# Shaping a minibinder against a Vibrio phage tail protein

The target was a phage minor tail protein domain-containing protein from Vibrio, and the sequence used may represent a single domain of it. The binding site lay mostly on helices, with adjoining loops, and mixed aromatic and aliphatic side chains with polar and charged ones.

Target sequence: MKYLKKDTVPIDGHQISIRQLSGLERFEFLEYLSSTEMPETLNFSRDDTPTEERELAYQRALQDSLRAWQKFNHLGQSRLVAYGLVDDELSDDIEERHKQVRQWFSDSSIKALHDAIAILSGMEMKVEKEDTTDWATDPEEGDESNVFMDPKP

The binder was an 85-residue miniprotein that met this site with two helices.

Starting binder: MSRKEKKEELAEFRMQLKQVEEVLENSENILGWLEAEMAAMDDPDSPDGRIVERFRQKWLAGIDFLEEQRARLERGIAKLERELS

Predicted starting complex, target first:
């Protein structure tokens, strides 16, 4: 921890201290995620013809899947925060630190702390889309509409 | 379907869409650092490399599913908005 980057994050009017994860802690975090039970993905066949009853079953399965994914993401985010949060009241034991973090902060605060710690640790890889920003303006609409579009339709 | 029932369904779809978008964003962030870990790895065919790759594939599958659900919810919302306008 001697040469690790440090920063602070404002959470609900408090300045919360964070730090970069060490290489060992980054590996331990990956091990935690790989050992944690992954949620099931829903794979419905394209040949399934929807009925009202099948649609209702699908909606229930979707809700259960979303709940499982939210829990899994929360566990991962709060675990990263447990490694990177700097606070004298936190345990030296990672399992207890993880429990403390989940008790101390709201889900939104954990996400904010997670994102800042991940950036500080170089654990962020943003996939740059090759798509142009004209997605915000539909390309077909853009070709058709804006060359001759009267601003008063 | 009554106008009241359509409004209730629209509210439910909007809530589900928000949940899907939150999970999708978080899942894409996790995919991002899994890809960074793969890129930094000397031997992706090692036991550790195979574990990370298996995990990456599971996240890719989950993201594909979530994107499909987002599109489905967006279409349902647009339909209900037209019917209620």

All structures and binding outcomes here are computed predictions, with no affinity measurements behind them. Each mutant was made from, and compared with, the best design so far, called the template. Edits were carried forward only when a mutant became the new template.

## The contact faces of the two helices

The first mutant changed binder tryptophan 33 to leucine. On helix 1, the tryptophan had rested against target Phe29, Leu30 and Met123. With leucine present, the binder's hold was predicted to stay about the same, and the template was kept. Leu33 still reached target Phe29 and Met123, suggesting that a smaller hydrophobic side chain could do much of the ring's work.

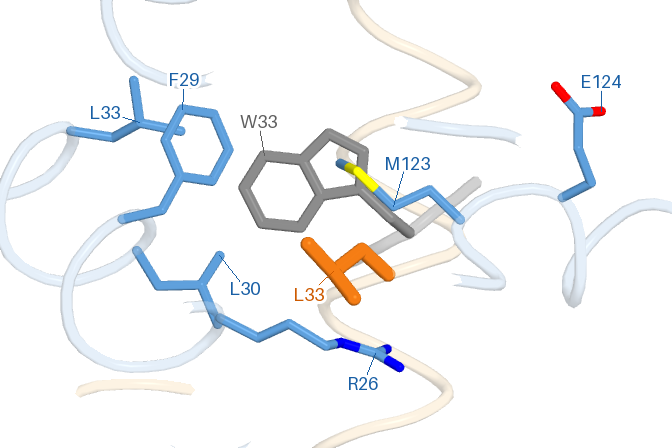
Binder tryptophan 33 (gray) to leucine (orange), with target residues including Phe29, Leu30 and Met123 in blue. Only one of the repeated predictions is pictured each time, with dashes for its possible hydrogen bonds; the text goes by what most predictions agree on, which may be fewer bonds.

The next mutant combined glutamine 16 to histidine with glutamate 22 to isoleucine, both on binder helix 1. Gln16 had hydrogen-bonded to target Gln59, while Glu22 had no lasting contact. Set against the template, this was predicted to be an equivalent binder, and it was not adopted. His16 lay against target Gln63, perhaps offsetting the lost bond, and Ile22 stayed out of the interface.

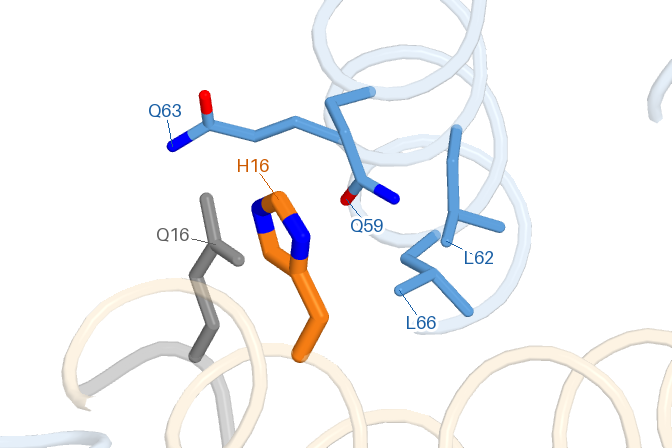
Binder glutamine 16 to histidine, near target Gln59, Leu62, Gln63 and Leu66.

Binder glutamate 9 to leucine was paired with tryptophan 59 to leucine. Glu9 had no regular partner, whereas Trp59, on helix 2, had pressed against target Met38, Trp69 and Phe72. By prediction, this mutant probably bound far better, and it became the template. Leu9 made no stable contact, and Leu59 only grazed target Met38, so new contacts did not explain the gain. The bulky tryptophan may have crowded the interface, but neither edit was tested alone.

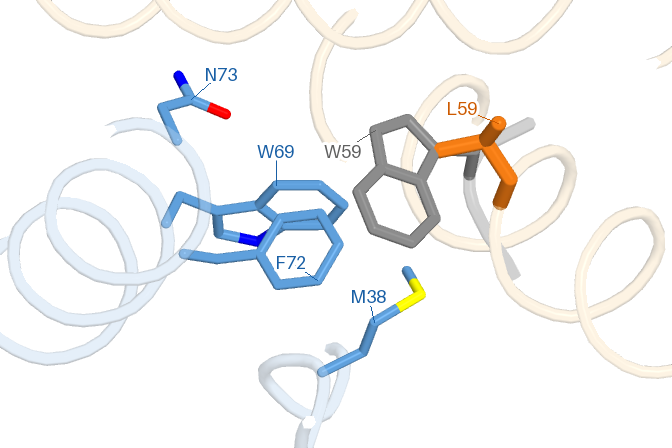
Binder tryptophan 59 to leucine, beside target Met38, Trp69, Phe72 and Asn73.

## Around target Trp69 and Asn73

On binder helix 1, valine 23 to tryptophan replaced a compact side chain that had touched target Trp69. After this edit, the binder was expected to bind far more loosely, and the template stood. Trp23 spread across target Leu66, Trp69, Gln70 and Asn73. It touched more of the target, but its large ring probably obstructed the close approach of the helices.

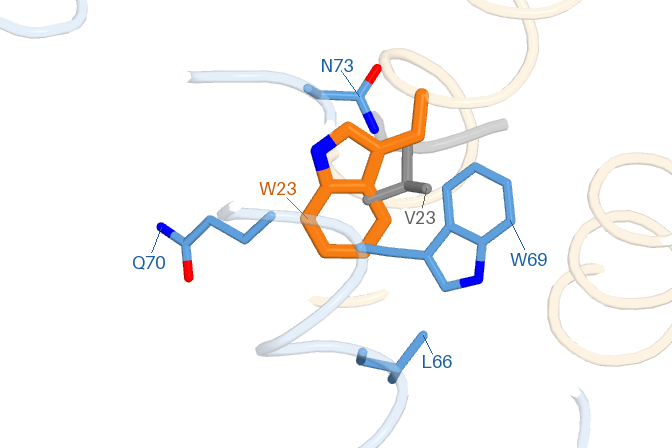
Binder valine 23 to tryptophan, with target Leu66, Trp69, Gln70 and Asn73.

Another mutant carried binder glutamine 19 to tyrosine and leucine 66 to phenylalanine. The glutamine had hydrogen-bonded to target Gln63, and the leucine had leaned on target Trp69. With these edits, the modelled association seemed to deteriorate, so both were discarded. The binder shifted, with Tyr19 on target Leu66 and Phe66 against target Ser65, Leu66 and Trp69. Either the lost hydrogen bond or the added aromatic bulk could have been responsible.

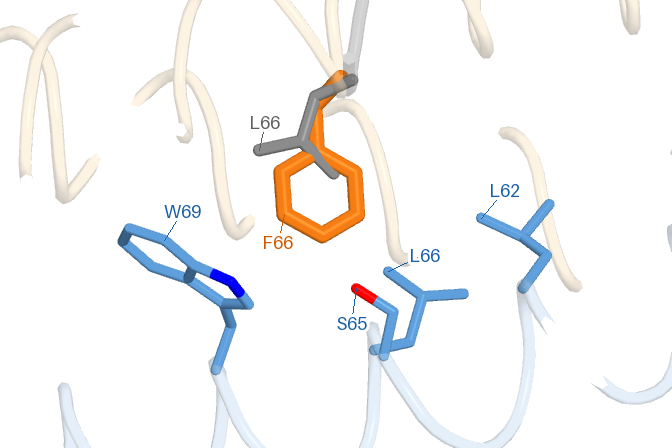
Binder leucine 66 to phenylalanine, facing target Leu62, Ser65, Leu66 and Trp69.

Binder asparagine 26 to serine shortened a helix 1 residue that had both lain against target Asn73 and hydrogen-bonded to it. The mutant was one to drop: it was predicted to bind worse. Ser26 scarcely reached that asparagine. Serine can form hydrogen bonds, but here it was probably too short to reproduce the amide's fit.

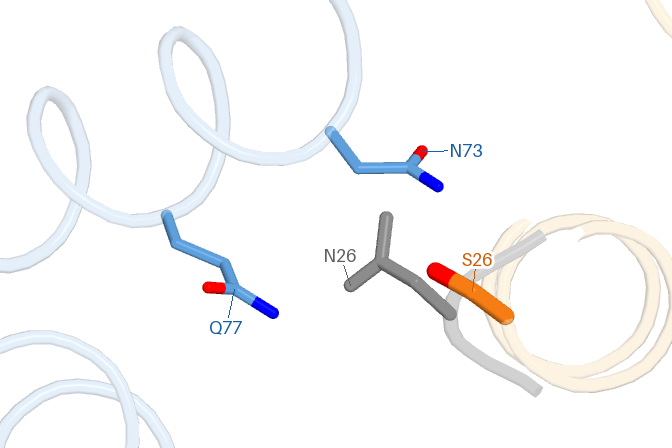
Binder asparagine 26 to serine, near target Asn73 and Gln77.

Binder asparagine 26 to threonine came with arginine 72 to tyrosine. Asn26 had engaged target Asn73, while Arg72, on helix 2, had formed a salt bridge with target Glu55 and rested on target Tyr58. With both edits present, the hold was predicted to loosen, and neither was kept. In a shifted pose, Thr26 touched target Asn73 without a hydrogen bond. Tyr72 met target Arg46 and Tyr58 and hydrogen-bonded to target Glu55 and Gln59. These contacts apparently did not make up for losing the amide, the charge pair, or both.

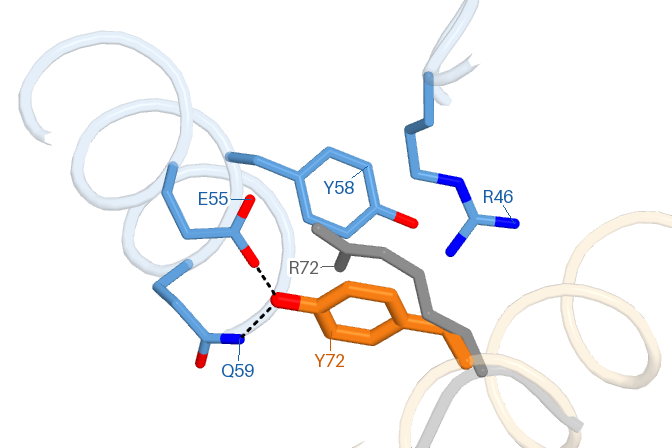
Binder arginine 72 to tyrosine, with the old binder laid onto the new pose beside target Arg46, Glu55, Tyr58 and Gln59.

## The middle of the interface and the neighboring loop

On binder helix 2, phenylalanine 55 to leucine accompanied phenylalanine 65 to aspartate. Phe55 had contacted target Leu33, Ser34, Met38 and Phe72, and Phe65 had covered target loop residues Thr41 and Leu42. Against the template, the mutant was computed to be an equivalent binder, and it was set aside. Leu55 retained target Leu33 and Ser34, while Asp65 touched target Thr41 and hydrogen-bonded to the backbone of target Leu42. Such gains may have balanced the reduced packing and the loss of binder Asn26's bond to target Asn73.

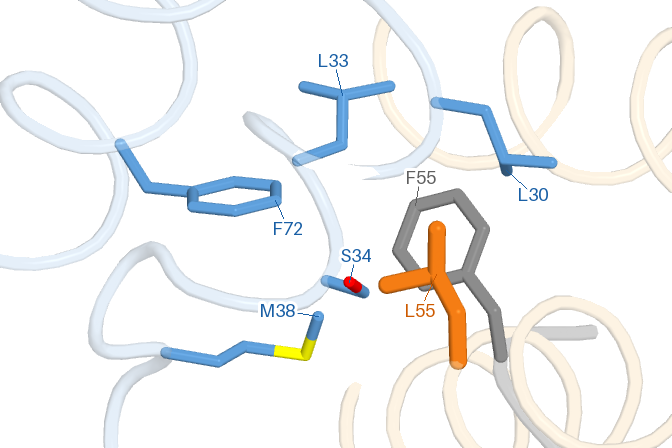
Binder phenylalanine 55 to leucine, among target Leu33, Ser34, Met38 and Phe72.

Binder glycine 62 to leucine added a side chain where helix 2 had only brushed target Trp69. This mutant probably bound worse, according to the prediction, and was not retained. Leu62 settled on that tryptophan, but the binder moved and its own Leu66 lost contact with the ring. The new side chain seems to have displaced an existing interaction.

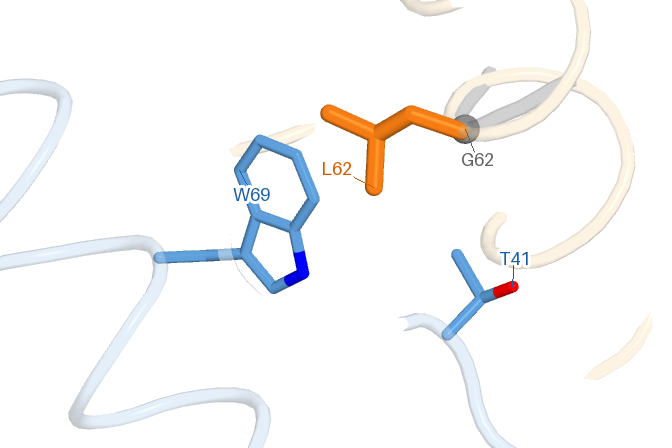
Binder glycine 62 to leucine, near target Thr41 and Trp69.

Binder valine 23 to alanine trimmed the helix 1 side chain lying against target Trp69. After the edit, the binder was expected to bind more tightly, and this mutant became the template. Ala23 still touched the ring, and the pose adjusted. Binder Gln19 reached target Leu66, binder Ile30 reached target Leu33, and binder Trp33 hydrogen-bonded to the backbone of target Glu124. Some contacts lapsed, including binder Glu37's salt bridge to target Arg26. Taken with the tryptophan result, this suggested that a small residue at position 23 let the helix seat better.

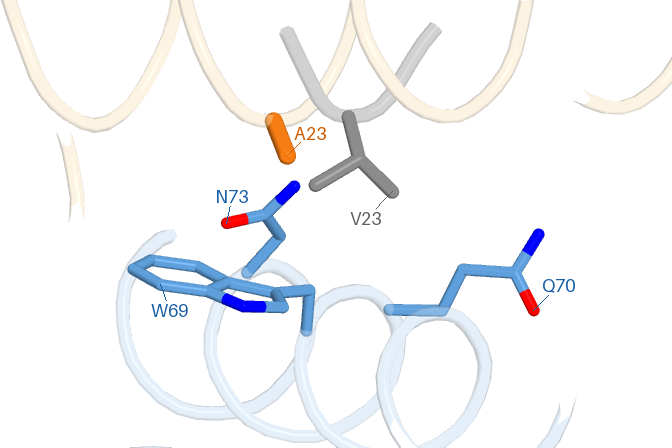
Binder valine 23 to alanine, opposite target Trp69, Gln70 and Asn73.

Binder leucine 66 to tyrosine was combined with glutamine 69 to leucine. The leucine had contacted target Trp69, and the glutamine had lain against target Tyr58 and Leu62, hydrogen-bonding to the former. With this pair, the predicted association deteriorated sharply, and the template remained. The binder shifted, Tyr66 hydrogen-bonded to target Ser65 and Trp69, and Leu69 met target Phe44 and Leu62. Extra bulk at binder position 66 and the missing bond to target Tyr58 were both plausible causes.

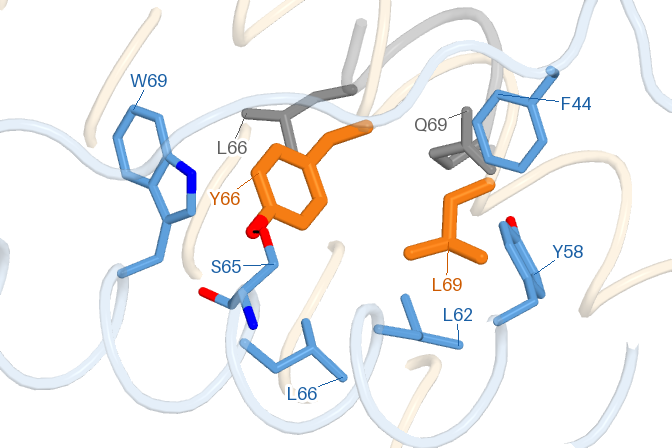
Binder glutamine 69 to leucine and leucine 66 to tyrosine, with target Phe44, Tyr58, Leu62, Ser65 and Trp69.

## Around target Glu55 and Tyr58

The following mutant joined binder phenylalanine 13 to tyrosine with leucine 73 to valine. Phe13 had made slight contact with target Gln59, and Leu73 had no consistent partner. The predicted result was no gain and no loss, so the template stayed. In an altered pose, Tyr13 hydrogen-bonded to target Glu55 and rested on target Gln59, while Val73 skimmed target Tyr58 and Leu62. Binder Gln69 lost its packing against target Tyr58, possibly cancelling any benefit from the new hydroxyl.

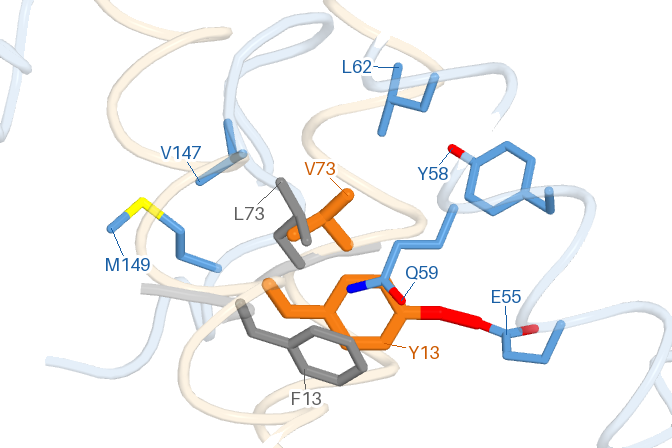
Binder phenylalanine 13 to tyrosine and leucine 73 to valine, near target Glu55, Tyr58, Gln59 and Leu62.

Binder glutamate 25 to arginine and arginine 72 to aspartate each reversed a charge. Glu25 had sat near the similarly charged target Glu128, and in this template Arg72 had lain along target Tyr58 and hydrogen-bonded to it. With both reversals present, the hold was predicted to loosen greatly, and they were rejected. Arg25 found no lasting partner, and Asp72 formed a salt bridge with target Arg46. The binder moved, losing hydrogen bonds to target Asn73 and the backbone of target Glu124. The new charge pair may have favored a poorer placement, though the edits were not separated.

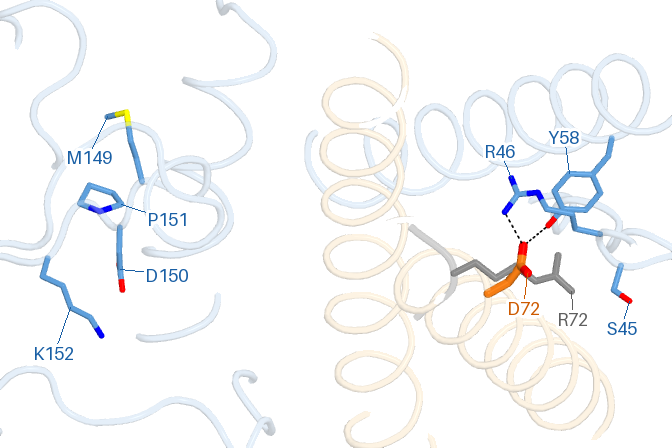
Binder arginine 72 to aspartate, with target residues including Ser45, Arg46 and Tyr58.

## The surface around target Phe27, Leu30 and Met123

Binder tryptophan 33 to threonine removed a ring that now spanned target Phe29, Ala118, Met123, Glu124 and Met125 and hydrogen-bonded to the target loop's backbone. Set against the template, the mutant was a weaker binder by prediction, and it was dropped. In a shifted pose, Thr33 touched target Leu30 and Met123 and bonded to the latter's backbone. Since leucine had been tolerated in an earlier template, this patch probably needed more hydrophobic surface than threonine offered, though not necessarily a ring.

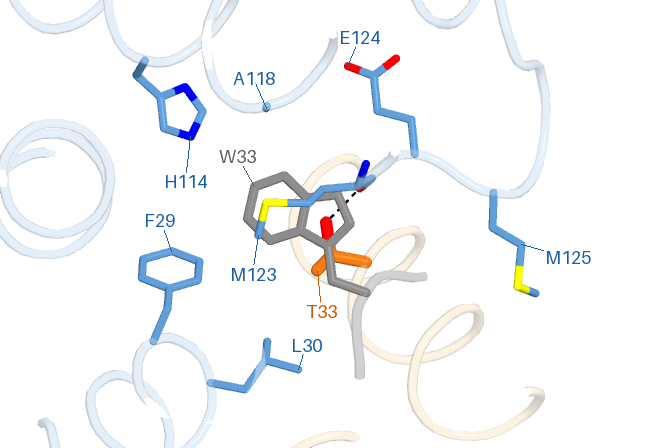
Binder tryptophan 33 to threonine, among target Phe29, Leu30, Ala118, Met123, Glu124 and Met125.

Binder isoleucine 30 to valine was tested with leucine 66 to serine. Ile30 had nestled against target Leu33 and Phe72, and the leucine against target Trp69. The prediction was that this mutant probably bound far worse, and it went no further. It could not be placed reliably on the target, so its contacts were unknown. Both edits removed nonpolar surface, with serine the more drastic change, but their shares of the loss could not be determined.

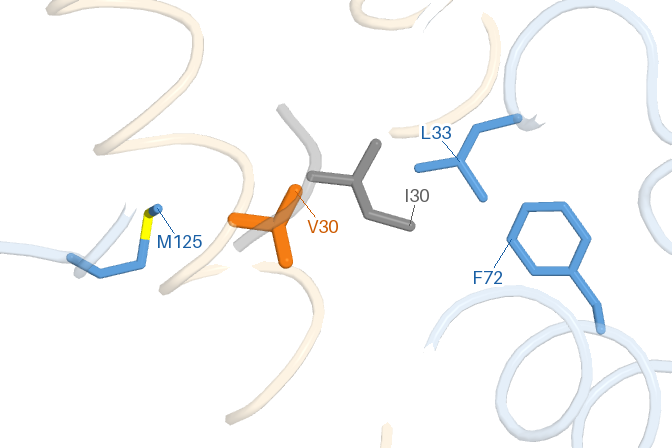
Binder isoleucine 30 to valine, with target Leu33, Phe72 and Met125.

Binder glutamate 37 to tryptophan enlarged a helix 1 residue that had lain over target Phe27 and Leu30. After this edit, the binder was expected to bind as before, leaving the template unchanged. Trp37 covered the same residues, while the pose shifted and binder Val52 lost touch with target Phe27. The ring may simply have traded one hydrophobic contact for another.

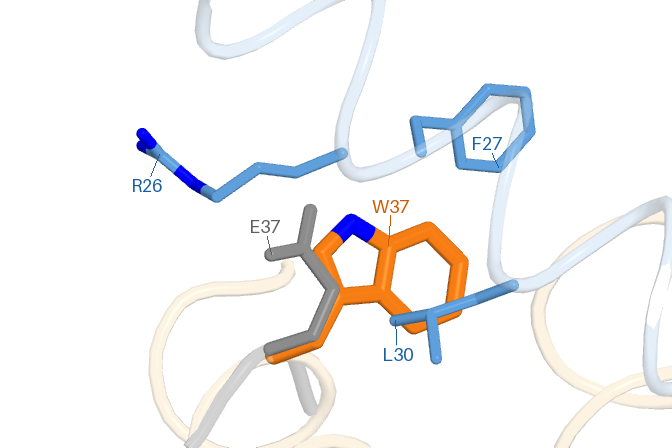
Binder glutamate 37 to tryptophan, beside target Arg26, Phe27 and Leu30.

## The outer edges of the interface

Binder phenylalanine 13 to lysine was coupled with valine 52 to phenylalanine. Phe13 had lightly touched target Gln59, while Val52, on helix 2, had contacted target Phe27. With these edits, the modelled association seemed to improve, and the mutant became the template. As the binder resettled, Lys13 formed a salt bridge with target Glu55 and a hydrogen bond with target Gln59. Phe52 extended over target Phe27, Leu30 and Glu31. Charge complementarity and broader packing could each have helped, but neither was isolated.

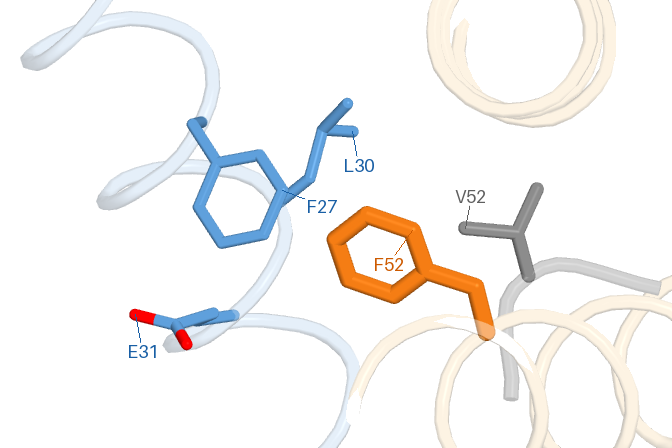
Binder valine 52 to phenylalanine, against target Phe27, Leu30 and Glu31.

On binder helix 1, glutamate 12 to leucine came with arginine 14 to glutamine. Glu12 had just reached target Gln59, and Arg14 had no persistent contact. The computed verdict was neither gain nor loss, and the template was retained. Leu12 rested on target Gln59, but binder Lys13 lost its contacts with that residue, suggesting an even exchange. Gln14 remained uninvolved.

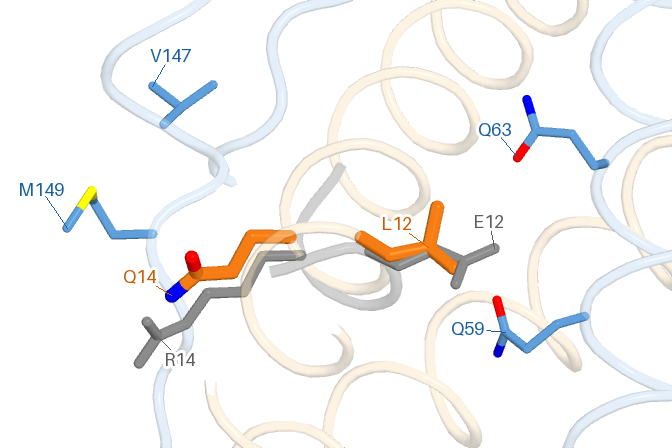
Binder glutamate 12 to leucine and arginine 14 to glutamine, with target Gln59, Gln63, Val147 and Met149.

Binder methionine 1 to tyrosine was paired with methionine 15 to isoleucine. Met1, just ahead of helix 1, had touched target Glu52, and Met15 had grazed target Gln63. With both edits present, the hold was predicted to remain much the same, and they were not carried forward. Tyr1 kept the contact with target Glu52 and hydrogen-bonded to its backbone, while Ile15 had no regular partner. A bond from a chain end, which is often mobile, probably contributed little.

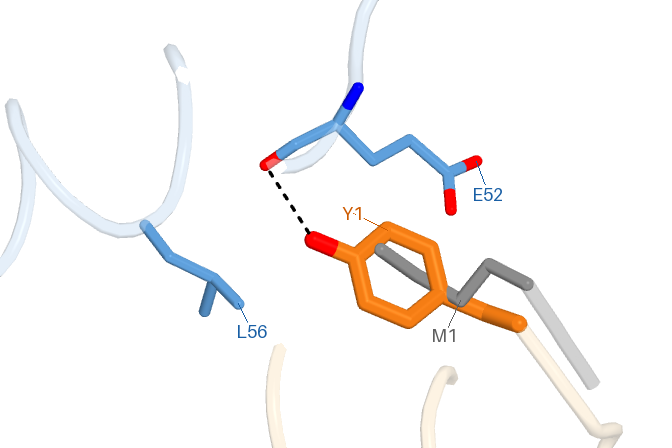
Binder methionine 1 to tyrosine, near target Glu52 and Leu56.

## The whole interface

The best design carried glutamate 9 to leucine, phenylalanine 13 to lysine, valine 23 to alanine, valine 52 to phenylalanine and tryptophan 59 to leucine. It was predicted to bind far better than the starting binder, and its interface was modelled with confidence.

Final binder: MSRKEKKELLAEKRMQLKQVEEALENSENILGWLEAEMAAMDDPDSPDGRIFERFRQKLLAGIDFLEEQRARLERGIAKLERELS

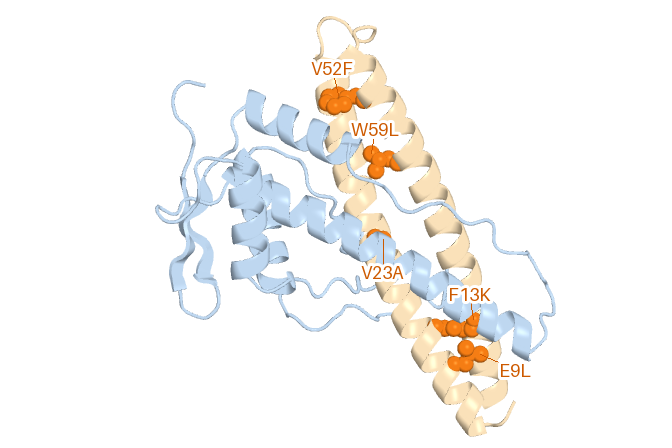
The final complex, with the target in pale blue, the binder in pale orange and side chains that differ from the start as orange spheres.

Around target Trp69, the predictions favored modest side chains on the binder: alanine at 23, glycine at 62 and leucine at 59 and 66, although the leucines were judged only through paired edits. Larger hydrophobic residues suited the neighboring surface, with binder Trp33 against target Phe29 and Met123, and binder Phe52 over target Phe27 and Leu30.

The favored polar contacts placed binder Asn26 against target Asn73 and Gln77, binder Gln19 against target Gln63, and binder Gln69 against target Tyr58. Positive side chains at binder positions 13 and 72 complemented target Glu55. Of these polar choices, only Asn26 was tested alone.

The predictions argued against bulk at binder positions 23 and 62, a shorter side chain at 26 and a small polar one at 33. With less certainty, they also disfavored aromatic residues or serine at 66 and removal of the positive charge at 72. Added contacts often brought no predicted benefit, and the better designs matched side-chain size and chemistry to each part of the site.